Minibinder variants against a bacterial Aha1-like domain

This site posed a mixed chemical problem: a binder had to complement a helix crowded with acidic side chains while also covering the aromatic and aliphatic surface beside it. The target was a bacterial Activator of Hsp90 ATPase homologue 1/2-like C-terminal domain-containing protein, and the binder was a helical minibinder of 94 residues. All structures and binding changes were computed predictions, not measurements.

Target sequence: MANGIEKSIELAAPIERVWSALTDHEAFGQWFRVKLDGPFVVGQVTTGQITYPGHEGVKWTSVTEEIDAPRLFAFRWPHSENPDADISSAPSTRVEFRLKPTAKGTHLTISESGFETLPEDRREEARDGNEEGWEIQVQNIKAFVEA

Starting binder sequence: ESERERRKRLLRRQLAGEADLAEVAEYRELWRQMLERAVNVRRAARGLPIYPNLTQAELFSAARELGFPLRFYAFIFGLLDGAEARVRRREAAQ

Computed backbone of the complex, before any changes:
């Protein structure tokens, strides 16, 4: 997966708790630090705004692609610089959360793919930034579900 | 050691609770430089002037004007404010 991101982490929490943390839009918003305007619904756009102090008002937009409880949650989010672009056709990447139960809890894999849909001069920067972002966010997920 | 490798090494030390203040500051500066390059690449592509040594606030303002997808950059810099506070508390306790 030369142009993608994959991060795995072991979580000391039952799979149903991890699943709820990822798919309940209010729970998602707590660990991600985003206020989502509504739930994730397959085929539909979810909007919101980042709630990190000092960075409020940065927009969130995603299209939910899969909800296969409790094993797979996926959405696509745009990398478009044009605020008027049709979200369904904008350059975007797909984010997947995959869960497997383990003897001690849950194995989570987060992956992101589709960076080749971005303008070529921005692909490596976007992948590198998002990779380090996910490395931080897997720790936030861990803290949230193990609390 | 590449810039990417250095960023990842510094992040791992920060997440492990091992980084000192200088290492947190170095990690923040590497991210500021990466954002600066990304902003200037996009400005250059539009035929707009580019500027060296922009502050973090200036870079965020420029990125918003360009419609740059800031969601992880905003998270990274916001999380770094908290990490700096944690390191300061740890070092003060020693």

Every mutation was in the binder. Each mutant was made from and compared with the baseline, the best design up to that point.

1. Phe72→Asp with Tyr73→Leu ranked level with the starting design, which remained the baseline. In binder helix 4, Phe72 had nestled against target Trp77, Asn130, Gly133 and Trp134, whereas aspartate made a hydrogen bond to target His79. Leucine gave up the tyrosine's hydrogen bond to target Glu125. The contacts did not explain why losing so much packing was tolerated.

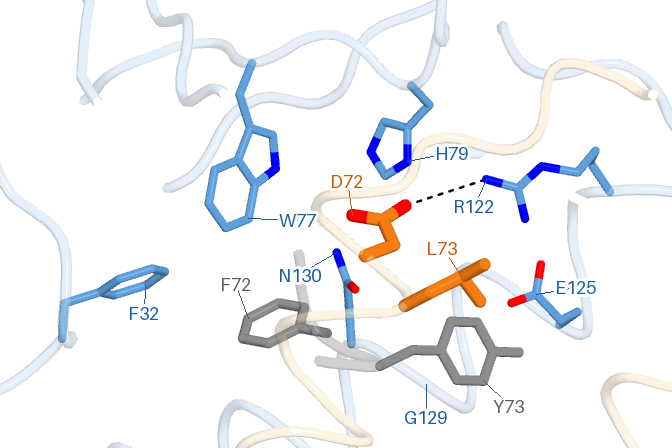
Phe72→Asp and Tyr73→Leu, with old side chains gray, new ones orange and target residues, including Trp77, His79 and Glu125, blue. These views use one predicted model apiece and draw its polar contacts as dashes; only those that persist from model to model count as bonds in the text.

2. Met34→Thr left predicted binding essentially unchanged and was not kept. This helix 2 methionine had only grazed target Gly129, and threonine only grazed target Glu125, so there was probably little interaction to lose or gain.

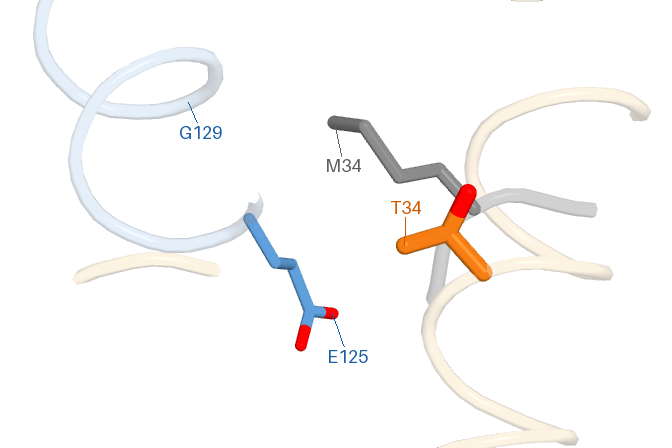
Met34→Thr beside target Glu125 and Gly129.

3. Trp31→Ala, Arg64→His and Tyr73→Val together scored below the baseline and were dropped. Binder Trp31, in helix 2, had covered target Gly129 and Glu132 and hydrogen-bonded to the latter. Binder Tyr73 had bonded to target Glu125, while Arg64 in helix 3 had been marginal. None of the replacements held a steady contact. Stripping two aromatic rings from the acidic helix was a plausible cause, though no single mutation could be blamed.

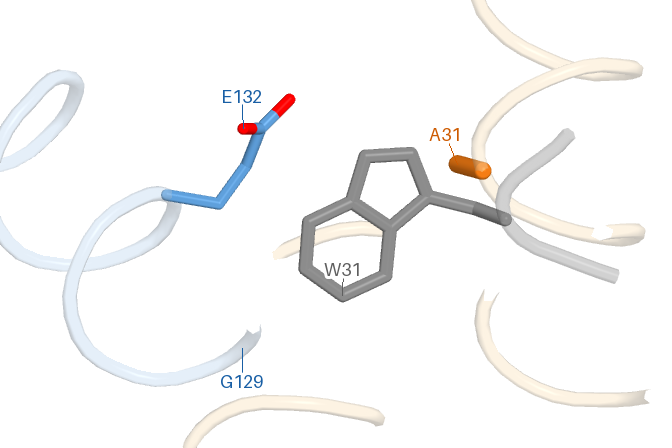
Trp31→Ala beside target Gly129 and Glu132.

4. Arg42→Asn with Arg71→Val made no clear difference to the ranking, and the baseline stood. Asparagine in helix 2 lost the arginine's salt bridge to target Glu81, but also removed a positive charge near target Arg122, so the effects may have offset each other. In helix 4, valine touched target Phe32, where arginine had lain against target Trp77 and hydrogen-bonded to the Pro78 backbone.

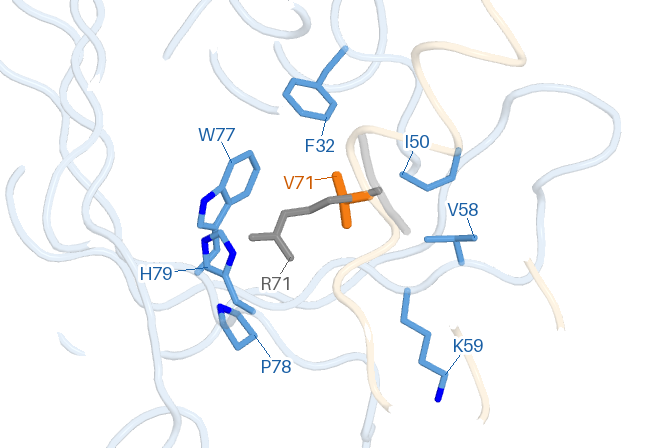
Arg71→Val among target Phe32, Trp77 and Pro78.

5. Leu79→Gln gave a large predicted gain and became the baseline. Like leucine, this helix 4 glutamine rested against target Tyr52 and Ile136. Elsewhere, binder Leu15 gained contact with target Ile136, and binder Phe75 with target Gly133. A polar amide may have suited this spot better or let the helices settle differently, but no new hydrogen bond appeared to account for the size of the effect.

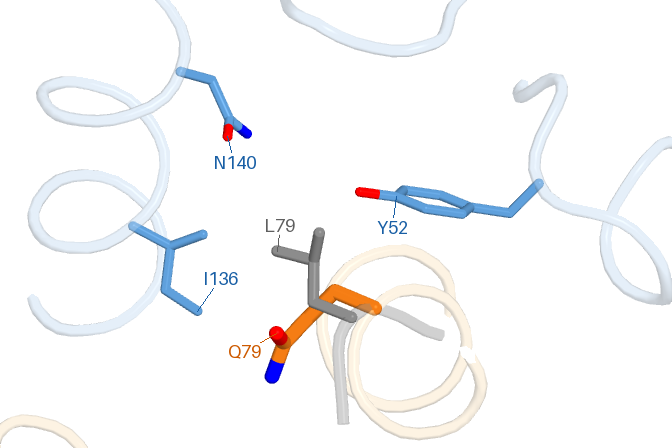
Leu79→Gln beside target Tyr52, Ile136 and Asn140.

6. Phe75→Leu with Gly78→His ranked higher, and both helix 4 mutations were carried forward. Leucine kept the phenylalanine's contacts with target Tyr52, Gly133, Ile136 and Gln137, while histidine leaned on the Tyr52 ring that glycine had scarcely reached. Binder Phe72 also gained contact with target Phe32 and Trp134. The smaller residue may have let the helix seat more snugly, although the two contributions were not separated.

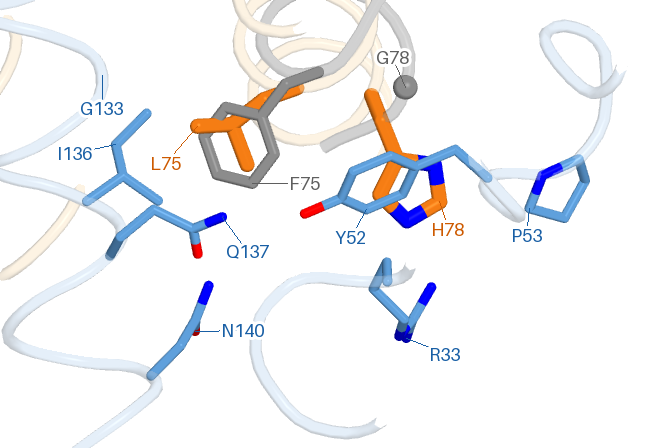
Phe75→Leu and Gly78→His near target Tyr52, Gly133, Ile136 and Gln137.

7. Gly67→Tyr, Pro69→Leu and Leu75→Met were jointly disfavored by the calculation and set aside. In the loop before helix 4, tyrosine reached target Glu81, Asn82 and Pro83, and position 69 traded target His79 for Glu125. Methionine kept the same partners as leucine. Replacing a flexible glycine and a rigid proline may have strained the loop, since the contacts alone showed no clear cause.

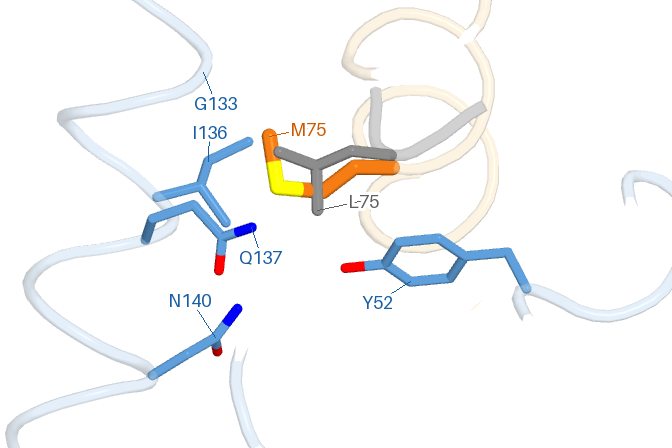
Leu75→Met among target Tyr52, Gly133, Ile136 and Gln137.

8. Arg7→Lys with Pro69→His scored alongside the baseline and was not adopted. In helix 1, lysine failed to keep the arginine's salt bridges to target Asp128 and Glu132. The loop histidine spread across target His79, Ser80 and Glu81 and hydrogen-bonded to the backbone of target Lys59, perhaps making up for the lost charge pairs.

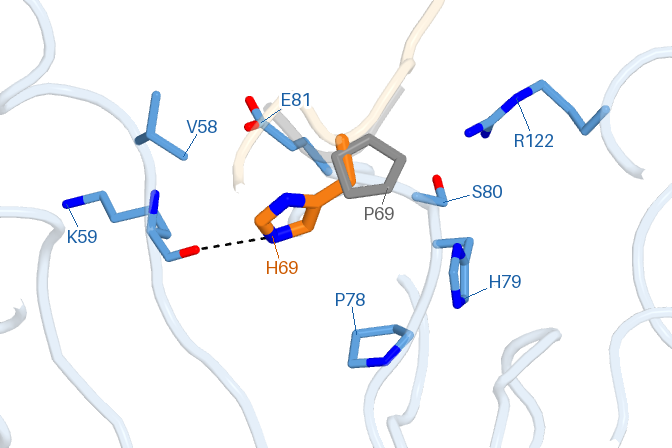
Pro69→His near target Lys59, His79, Ser80 and Glu81.

9. Phe68→Met brought neither a predicted gain nor a loss, so the baseline was retained. The loop phenylalanine had rested on target Arg122, while methionine only brushed target Glu81. Binder Arg42 also lost a salt bridge to target Asp121. Neither interaction appeared essential.

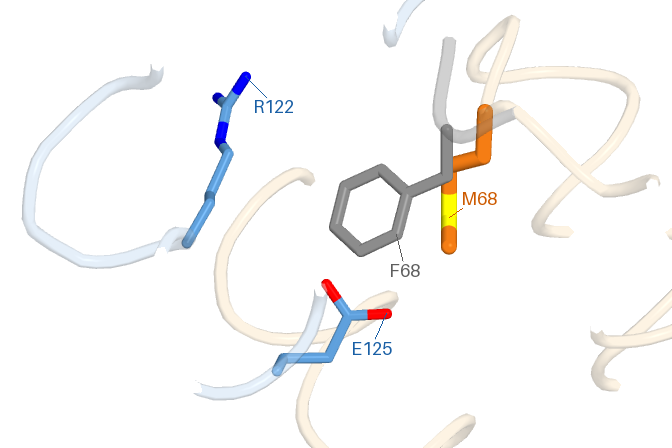
Phe68→Met near target Arg122 and Glu125.

10. Arg12→Ile with Val41→Met tied with the baseline, which stayed in place. Isoleucine removed a helix 1 salt bridge to target Glu135. In helix 2, methionine met target Asp121 just as valine had, so the longer side chain found no new partner. A backbone hydrogen bond formed between binder Leu70 and target Glu81, possibly compensating for the missing bridge.

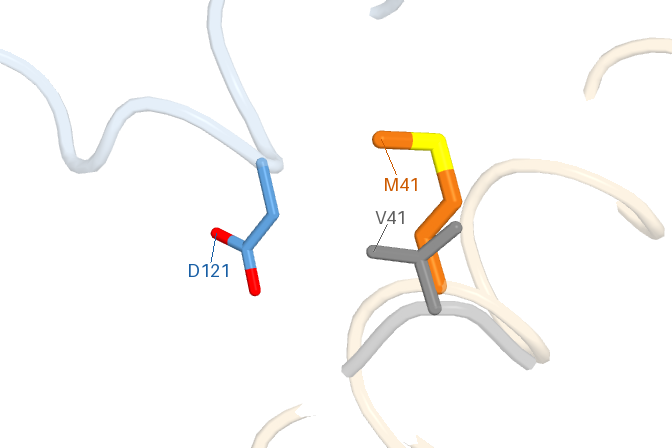
Val41→Met beside target Asp121.

11. Phe60→Met, Phe68→Met and Gly82→Glu scored above the baseline and together replaced it. Position 60, in helix 3, loosened its contact with target His55, position 68 left target Arg122, and position 82, in helix 4, had no steady partner before or after. These contacts did not explain the predicted gain. Because Phe68→Met alone had been neutral, the benefit probably required at least one of the other two mutations.

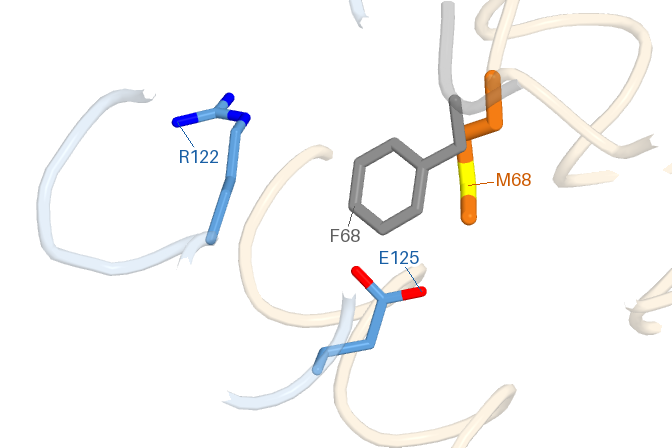
Phe68→Met in the triple mutant, with target Arg122 and Glu125.

12. Arg12→Val, Met34→Ile and Arg42→His produced a predicted loss and were discarded. The first two removed only faint contacts. Histidine hydrogen-bonded to target Arg122 but surrendered the arginine's salt bridges to target Glu81 and Glu125, and binder Arg7 lost its bridge to target Asp128. Weaker charge pairing was a possible cause, although asparagine at position 42 had been tolerated in mutant 4, on an earlier baseline without the Glu125 bridge.

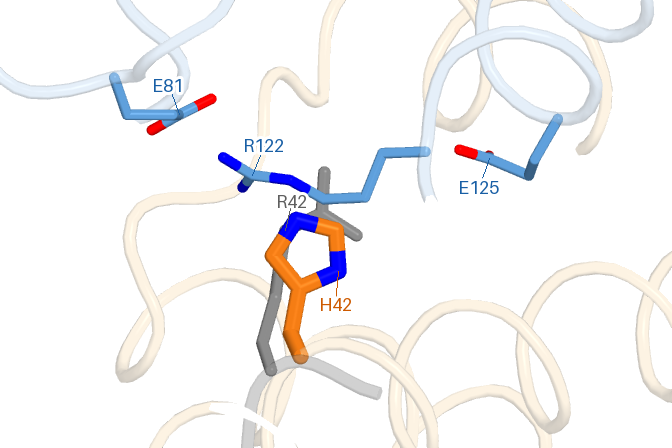
Arg42→His among target Glu81, Arg122 and Glu125.

13. Trp31→Ala, Leu75→Asn and His78→Gly ranked about even with the baseline and were not kept. Alanine again lost the contacts with target Gly129 and Glu132, and glycine gave up packing against target Tyr52 and Pro53. Asparagine stayed against Tyr52 and hydrogen-bonded to target Gln137, while binder Lys8 gained a salt bridge to target Glu132. These polar contacts may have compensated, and the tryptophan was evidently dispensable in this combination.

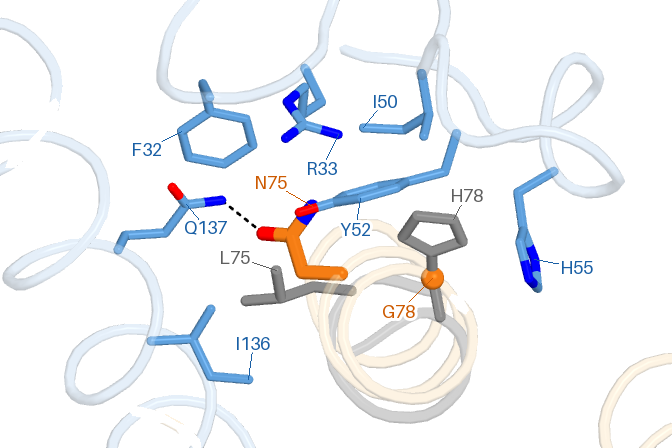
Leu75→Asn and His78→Gly near target Tyr52, His55 and Gln137.

14. Met60→Leu with Leu75→Ile was neutral in the calculation, leaving the baseline as it was. Position 60 still only skimmed target His55. The β-branched isoleucine kept target Tyr52, Ile136 and Gln137 but exchanged Gly133 for Phe32. Nearby, binder Phe72 lost target Phe32, Trp77 and Gly133 and picked up Gly129, while binder His78 hydrogen-bonded to target Arg33. This surface seemed to accept more than one packing arrangement.

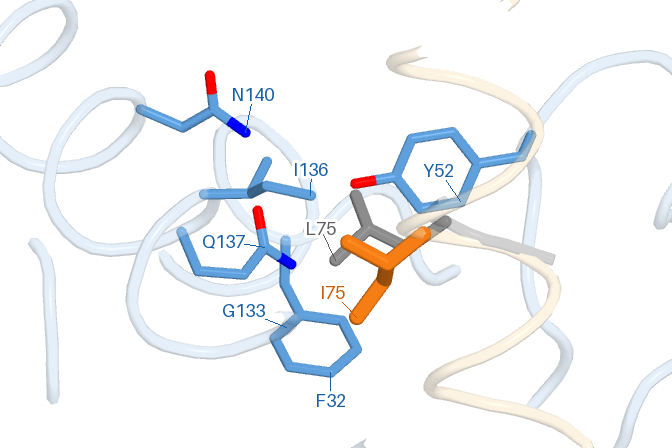
Leu75→Ile among target Phe32, Tyr52, Ile136 and Gln137.

15. Lys8→Asn with His78→Ser did not shift the ranking appreciably and was not carried forward. Asparagine in helix 1 removed both a salt bridge to target Glu131 and a likely repulsion from target Lys7, which may have cancelled. Serine lost target Pro53 but still met target Tyr52, suggesting that position 78 did not need a ring.

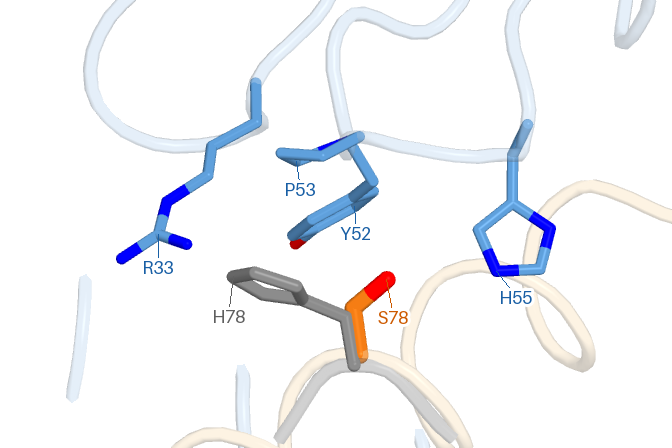
His78→Ser near target Tyr52 and Pro53.

16. Leu66→Arg with Ala74→Tyr ranked lower, and the baseline held. Position 66, in helix 3, made only glancing contact with target Glu81 in either form. In helix 4, alanine had sat against target His55, and tyrosine extended to target Tyr52 and Val58 as well, while binder Leu70 lost its contact with Val58. The bulky ring may have crowded this target loop, though the added charge could not be excluded as the cause.

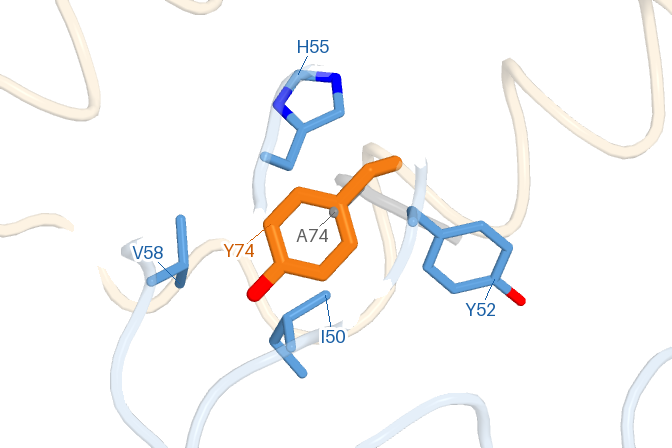
Ala74→Tyr among target Ile50, Tyr52, His55 and Val58.

The best design overall was mutant 11, which ranked far above the start and carried Phe60→Met, Phe68→Met, Phe75→Leu, Gly78→His, Leu79→Gln and Gly82→Glu. Its interface was predicted with confidence.

Final binder sequence: ESERERRKRLLRRQLAGEADLAEVAEYRELWRQMLERAVNVRRAARGLPIYPNLTQAELMSAARELGMPLRFYALIFHQLDEAEARVRRREAAQ

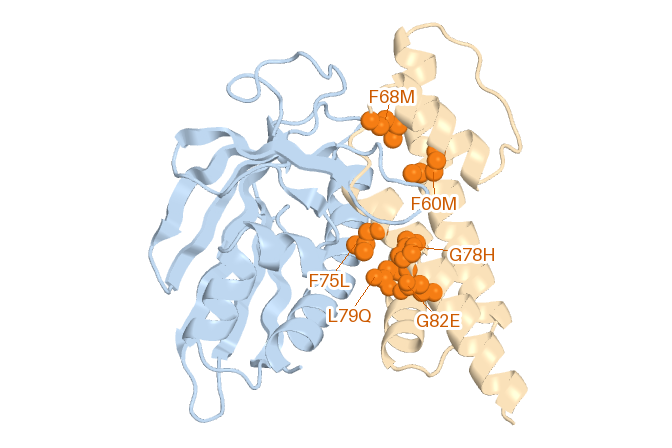
The final complex, with the target pale blue, the binder pale orange and side chains that differ from the start as orange spheres.

The predictions favored a binder that met the target's acidic residues with positive charges and hydrogen-bond donors. Binder Arg4 and Arg7 between them paired with target Asp128, Glu131 and Glu132, and binder Tyr27 and Trp31 bonded to Glu132. Binder Arg42 and Arg46 held target Glu81, with Arg42 also reaching target Glu125. Helix 4 covered the nonpolar surface, with Phe72 against target Phe32, Trp77 and Trp134, and Leu75 against target Tyr52 and Ile136. Several of these residues could be replaced in particular combinations without a predicted loss, so a contact did not establish a requirement.

The clearest preference was for glutamine over leucine at binder position 79. Leu75 with His78 was favored as a pair, though both positions tolerated alternatives, and Met60, Met68 and Glu82 were favored as a set. The warnings all came from combined mutations: the calculation disfavored mutants that removed the aromatics at binder positions 31 and 73 together, replaced the loop's Gly67 and Pro69 together, exchanged Arg42 for histidine, or put a bulky ring in place of the small Ala74.